The target is a Roadblock/LC7 domain-containing protein from Myxococcota, possibly a single domain of it: MFAETLKKVVDNVDGGIAAVIMGLDGIPVETYVRQQDRVDINTVAMEFSFILTQVRKAGDSLAVGNLEELVVKAQRLLLICRMISPQYFIAIAITSEGNFGKARFLARLATPSLVANL

The starting binder was a nanobody: QVQLVETGGGLVQAGGSLRLSCAASGSTSSIKISGWFRQAPGKEREFVATISFKGDRTYYADSVKGRFTISRDNGKNMVYLQMHSLKPEDTAIYYCAAGEYYRFILGRGYDYWGQGTQVTVSS

A model of the two together, with the target as the first chain:
Amino acid sequence: MFAETLKKVVDNVDGGIAAVIMGLDGIPVETYVRQQDRVDINTVAMEFSFILTQVRKAGDSLAVGNLEELVVKAQRLLLICRMISPQYFIAIAITSEGNFGKARFLARLATPSLVANL
Amino acid sequence: QVQLVETGGGLVQAGGSLRLSCAASGSTSSIKISGWFRQAPGKEREFVATISFKGDRTYYADSVKGRFTISRDNGKNMVYLQMHSLKPEDTAIYYCAAGEYYRFILGRGYDYWGQGTQVTVSS
Repeated sequence: MFAETLKKVVDNVDGGIAAVIMGLDGIPVETYVRQQDRVDINTVAMEFSFILTQVRKAGDSLAVGNLEELVVKAQRLLLICRMISPQYFIAIAITSEGNFGKARFLARLATPSLVANL
Repeated sequence: QVQLVETGGGLVQAGGSLRLSCAASGSTSSIKISGWFRQAPGKEREFVATISFKGDRTYYADSVKGRFTISRDNGKNMVYLQMHSLKPEDTAIYYCAAGEYYRFILGRGYDYWGQGTQVTVSS
């Protein structure tokens, strides 16, 4: 279930590299890697699990509602982190030239099925 | 404050097994994630394994996957590392670590560390 969902998201995006479902504690639930030597998605997502909690705390102090998404655009990598429940998120890595809009869309569409199984 | 004490290290022949134990004492309710690290002489400390508070999710370094098993008993405030098929390359001081979430697996920001227990694997 998780593996097939991650595969669909990554494989259907130009530039898709990898994705992981991970708890805010930094421990993966499921990982899919399309391009093995491009990024260590588990390690990257583990770093951003902490950043997500910090962004959420900042958002709480501003009373702007729950954090939904964090996007990191770097020179060679786009990372999309989307909260799927209070304790879990999906992280998707694509190349910097990849289809960012489609990746975000597919991640959003996948959220209901991912929540149902967490 | 939390205190962590490792036991169970020793000398073992290649292919052998050891079980490390980590006993936590003090204000242990602050612990959310626990893990094991190791450091061989002249090398940087490296991640070995981690376990969630509930014990339902674990993560292992590739070098130990399939050979080592981390587990916990929250009733006893214990975390264990069962090591099988030991190799000379596993020789190191093994450290128990614990903390809140965030950056735990990468070794950064761990709140509490044990003193370490020596594991020596002879060929």

The site combined a target loop, Leu24 to Pro28, with a helical face bearing Asn42, Thr43, Met46, Glu47, Phe50 and Thr53, plus the strand residues Gly23, Val29 and Tyr88. The nanobody's CDR1 and CDR2 lay mainly against the loop, and its CDR3 mainly against the helix. Numbering is sequential along each chain, with no antibody scheme applied. Every structure and binding outcome here was computed, and none was measured.

## Round 1: position 51

Tyrosine in place of Ile51, in CDR2, sharply reduced predicted binding. The isoleucine had only grazed target Ile27, and the variant could not be placed reliably on the target. So faint a contact does not explain the loss, though the larger ring may have disturbed CDR2.

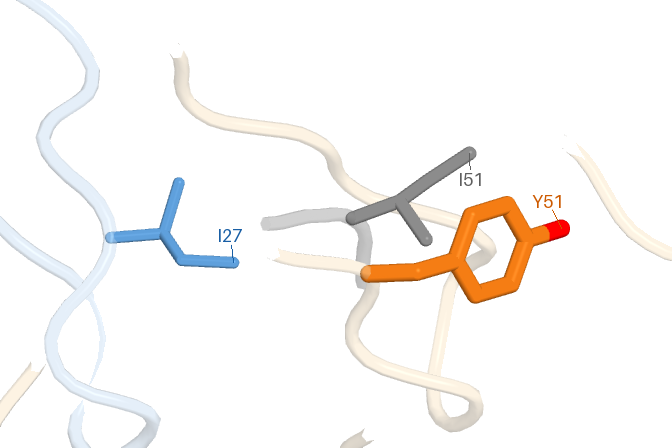
Tyrosine in place of Ile51 near target Ile27, with the old side chain gray, the new one orange and target residues blue. In every panel, a dashed line is a polar contact in that particular model; some don't hold up in repeat predictions, and the text doesn't count them.

## Round 2: position 106

Isoleucine in place of Leu106, in CDR3, was predicted to be tolerated. Leucine had rested against target Thr43 and Glu47, whereas isoleucine made no lasting contact. Binder Tyr59 also lost its hydrogen bond to target Asn42, and binder Tyr102 left target Phe50. The baseline stayed as it was.

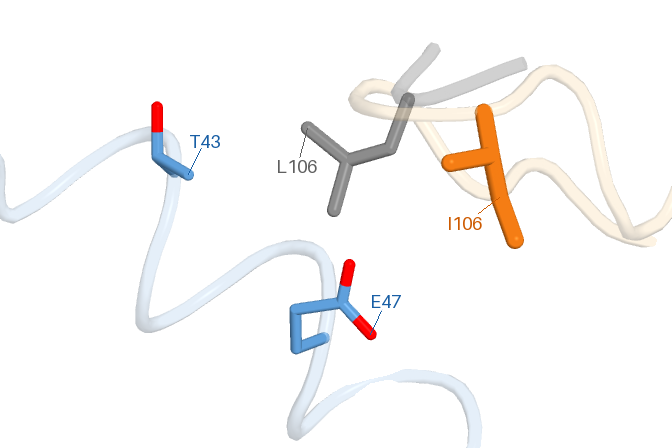
Isoleucine in place of Leu106, with target Thr43 and Glu47.

## Round 3: position 106 again

With asparagine in place of Leu106, predicted binding was essentially unchanged. The same contacts disappeared, as did that of binder Tyr101 with target Asp25. Since a polar and a nonpolar replacement fared alike, leucine's packing probably contributed little. Asparagine was not kept.

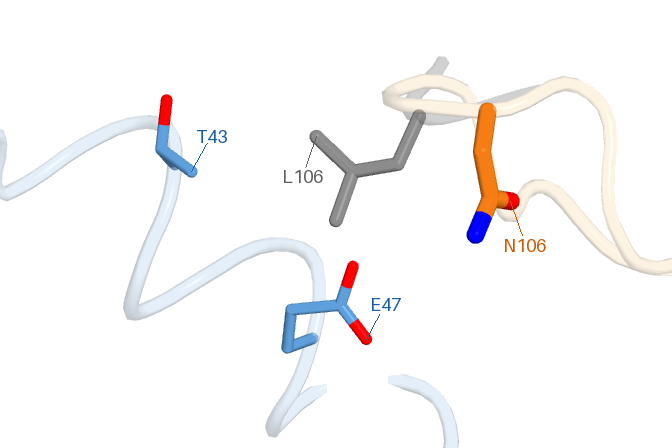
Asparagine in place of Leu106, with target Thr43 and Glu47.

## Round 4: position 52

Threonine in place of Ser52, in CDR2, sent computed binding far down. Serine had brushed target Asp25 and Ile27, and the variant had no dependable docked position. Threonine adds just a methyl group, so space here may be tight, although the contacts do not establish that.

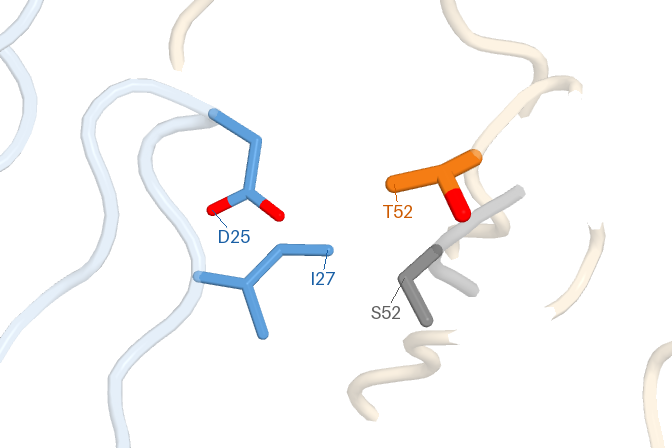
Threonine in place of Ser52, with target Asp25 and Ile27.

## Round 5: position 102

Asparagine in place of Tyr102, in CDR3, improved predicted binding. Tyrosine had leaned on target Phe50. Asparagine instead lay against target Gly26 and formed a backbone-to-backbone hydrogen bond with Asp25, while binder Tyr101 moved from Asp25 to Phe50 and Thr53. The smaller residue apparently let CDR3 settle against the loop while its aromatic neighbour covered the helix. This became the baseline.

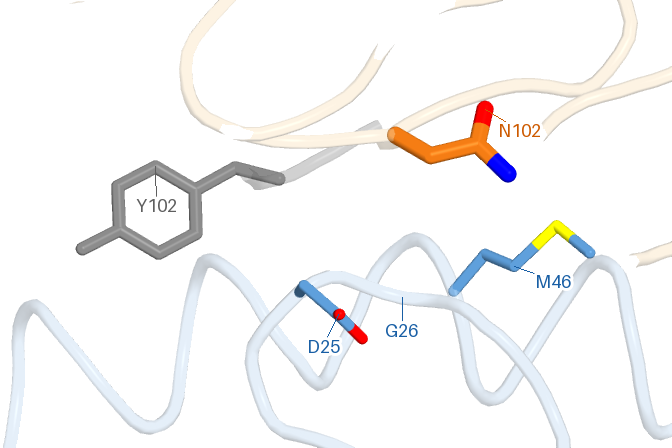
Asparagine in place of Tyr102, with target Asp25, Gly26 and Met46, and the old binder laid onto the new pose.

## Round 6: positions 57 and 104

Threonine in place of Arg57, together with tryptophan in place of Phe104, was predicted to be severely damaging. In CDR2, Arg57 had formed a salt bridge with target Asp25, hydrogen-bonded to Tyr88 and the Ile27 backbone, and lain against both of those residues. In CDR3, Phe104 had touched target Glu47. The model found no convincing complex. Threonine lacks arginine's reach and charge, but this round alone could not apportion the loss.

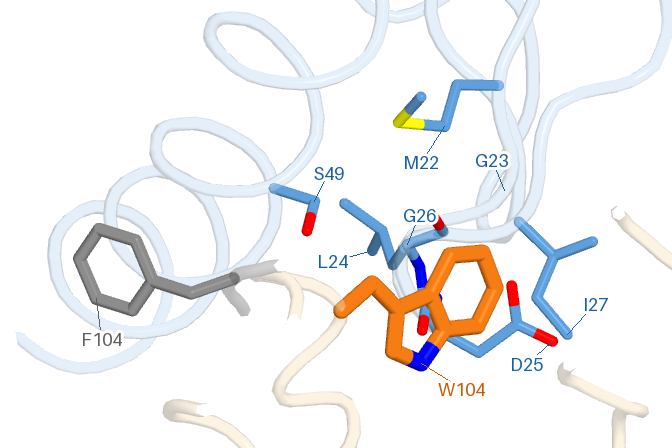
Tryptophan in place of Phe104, with target Met22 to Ile27 and Ser49, and the variant laid onto the earlier pose.

## Round 7: position 104

Tryptophan in place of Phe104, on its own, left predicted affinity about level. It traded the Glu47 contact for a hydrogen bond to the target's Asp25 backbone, while binder Asn102 gained packing with Asp25 and a hydrogen bond to target Ser49. Tryptophan was not carried forward, but its tolerance pointed to Thr57 as the likely cause of the previous loss.

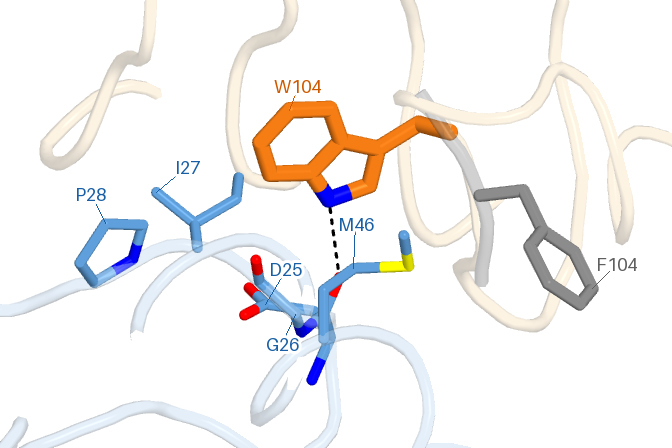
Tryptophan in place of Phe104, with target Asp25 to Pro28 and Met46, and the old binder laid onto the new pose.

## Round 8: positions 102 and 103

Prolines in place of Asn102 and Arg103 made the design less likely to bind, by the model. Pro102 sat against target Leu24 and Asp25, without asparagine's backbone hydrogen bond. Pro103 kept arginine's contact with target Phe50 and added Met46. Proline has no backbone NH and restricts the chain's shape, so either mutation could have hindered CDR3.

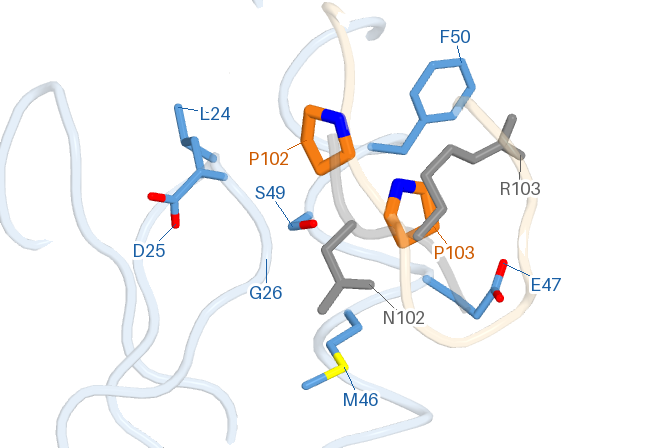
Prolines in place of Asn102 and Arg103, with target Leu24 to Gly26, Met46, Glu47, Ser49 and Phe50.

## Round 9: position 104 again

Predicted affinity decreased with serine in place of Phe104. Where the ring had rested on target Glu47, serine only skimmed Met46 and Glu47. Given that tryptophan was tolerated, the position seemed to need more nonpolar bulk than serine offers.

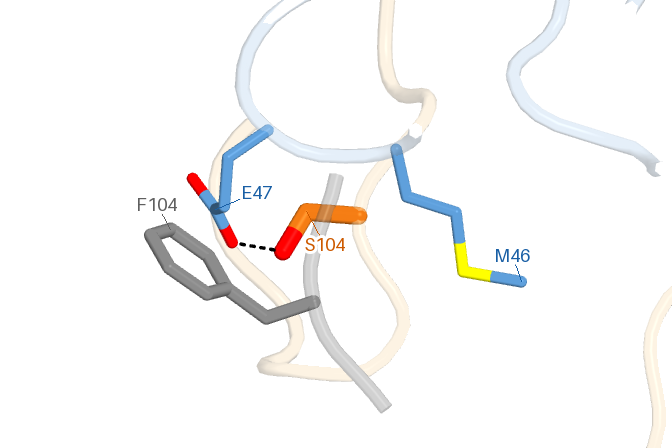
Serine in place of Phe104, with target Met46 and Glu47.

## Round 10: position 103

Proline in place of Arg103, by itself, lowered computed binding. It again touched target Met46 as well as Phe50, binder Asn102 gained packing with target Asp25, and binder Arg108 formed a salt bridge with target Glu47. Added contacts do not account for a decline, and proline's rigid backbone may have been responsible.

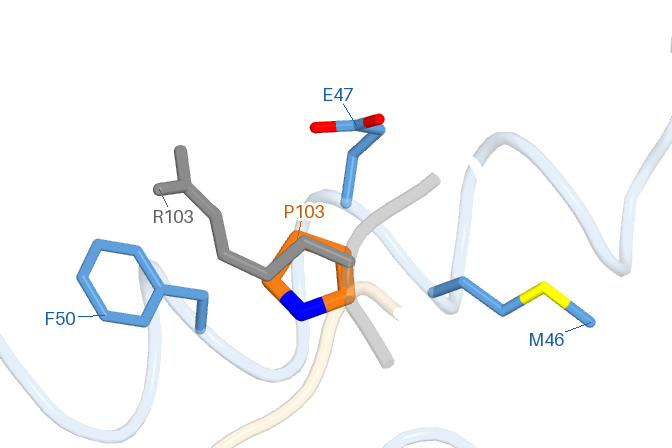
Proline in place of Arg103, with target Met46, Glu47 and Phe50.

## Round 11: positions 58 and 102

Serine in place of Thr58, with glutamate in place of Asn102, cut predicted binding steeply. Thr58, in CDR2, had been in marginal contact with target Ile27, while Asn102 had held Asp25 and Gly26. No trustworthy pose emerged. A negative charge near Asp25 could be repelled, but neither mutation was tried alone.

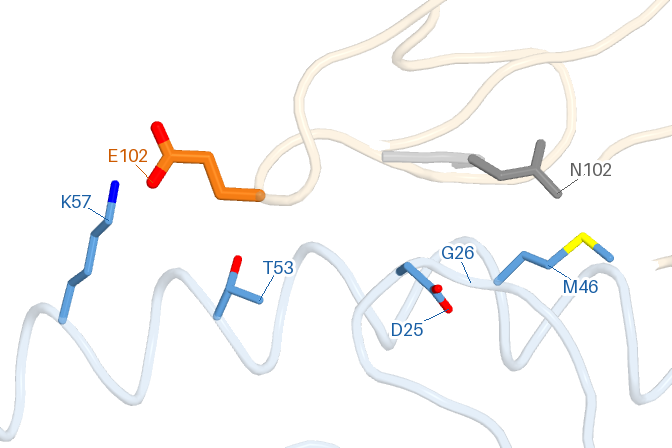
Glutamate in place of Asn102, with target Asp25, Gly26, Met46, Thr53 and Lys57, and the variant laid onto the earlier pose.

## Round 12: position 57

Lysine in place of Arg57 left the design far less likely to bind, by the model. The variant could not be docked with any certainty, despite keeping the positive charge. Arginine's flat guanidinium group can donate hydrogen bonds in several directions, and presumably linked target Asp25, Ile27 and Tyr88 in a way that neither lysine nor threonine could.

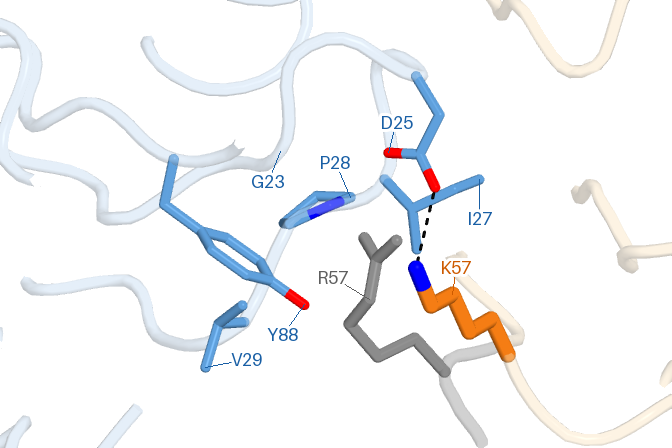
Lysine in place of Arg57, with target Gly23, Asp25, Ile27 to Val29 and Tyr88.

## Round 13: position 103 again

Serine in place of Arg103 was predicted to be tolerated. A hydrogen bond to target Glu47 replaced the Phe50 contact, and binder Ile33 lost touch with target Ile27. Arginine thus seemed dispensable here, which supported a backbone explanation for proline's effect. The baseline retained Arg103.

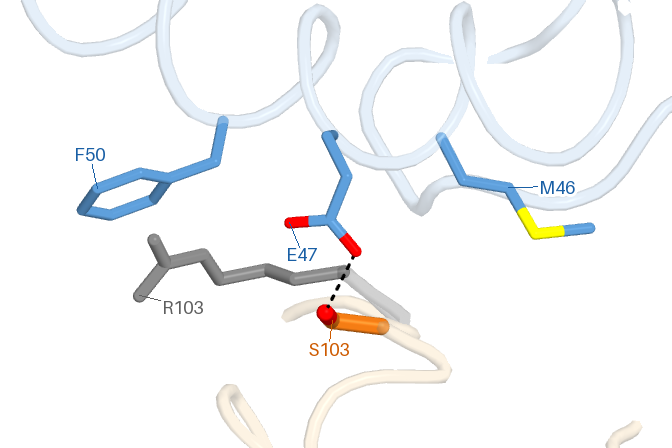
Serine in place of Arg103, with target Met46, Glu47 and Phe50.

## Round 14: positions 34 and 106

Computed binding went up with methionine in place of Ser34, in CDR1, and arginine in place of Leu106. Neither position held a persistent target contact in the baseline or the variant, so the contacts leave the gain unexplained, and neither mutation can be credited alone. Both entered the baseline.

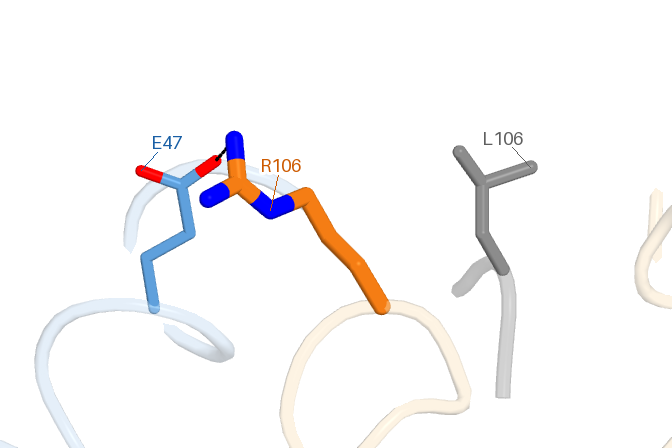
Arginine in place of Leu106, with target Glu47, and the old binder laid onto the new pose.

## Round 15: position 104 revisited

Isoleucine in place of Phe104 was predicted to be advantageous. In this baseline the phenylalanine lay against target Met46, and isoleucine did likewise. Its neighbours gained contacts: binder Asn102 with target Ile27, Arg103 with Glu47, and Ile105 with Thr43. A compact, branched side chain may have preserved the nonpolar bulk that serine lacked while letting CDR3 sit closer. The mutation was kept.

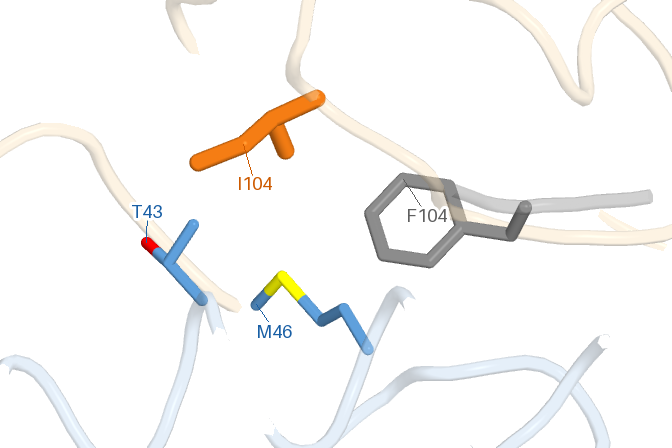
Isoleucine in place of Phe104, with target Thr43 and Met46, and the old binder laid onto the new pose.

## What the target wants

The best design carried Met34, Asn102, Ile104 and Arg106, and its confidently modelled interface had far better predicted binding than the start: QVQLVETGGGLVQAGGSLRLSCAASGSTSSIKIMGWFRQAPGKEREFVATISFKGDRTYYADSVKGRFTISRDNGKNMVYLQMHSLKPEDTAIYYCAAGEYNRIIRGRGYDYWGQGTQVTVSS

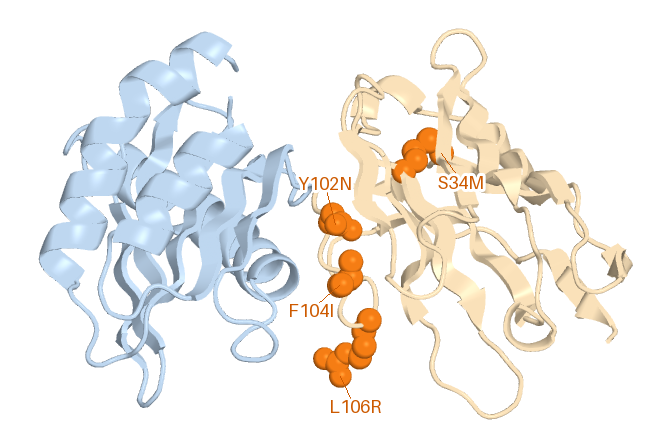
The final complex, with the target pale blue, the binder pale orange and side chains that differ from the start as orange spheres.

At the target's loop, the predictions favor arginine at binder position 57, pairing with Asp25 and engaging Ile27 and Tyr88. They also favor asparagine at 102, hydrogen-bonded to the backbone of Asp25 and Gly26. Binder Ile33 and Thr50 flanked target Ile27, and Tyr59 spanned Pro28, Asn42 and Met46, though none of these binder residues was varied.

On the helix, the predictions favor a nonpolar residue at binder position 104 against Met46, with isoleucine the best tried. Binder Tyr101 covered target Phe50 and Thr53, and Ile105 met Thr43 and Glu47. Binder Arg103 ended in a salt bridge with Glu47, although serine had been tolerated there. Met34 and Arg106 are supported only as a pair.

The predictions argue against replacing binder Arg57, even with lysine, and against tyrosine at 51, threonine at 52, proline at 103, serine at 104, and Ser58 combined with Glu102. CDR2 deserves particular care, since even mutations at residues that scarcely met the target brought large predicted losses.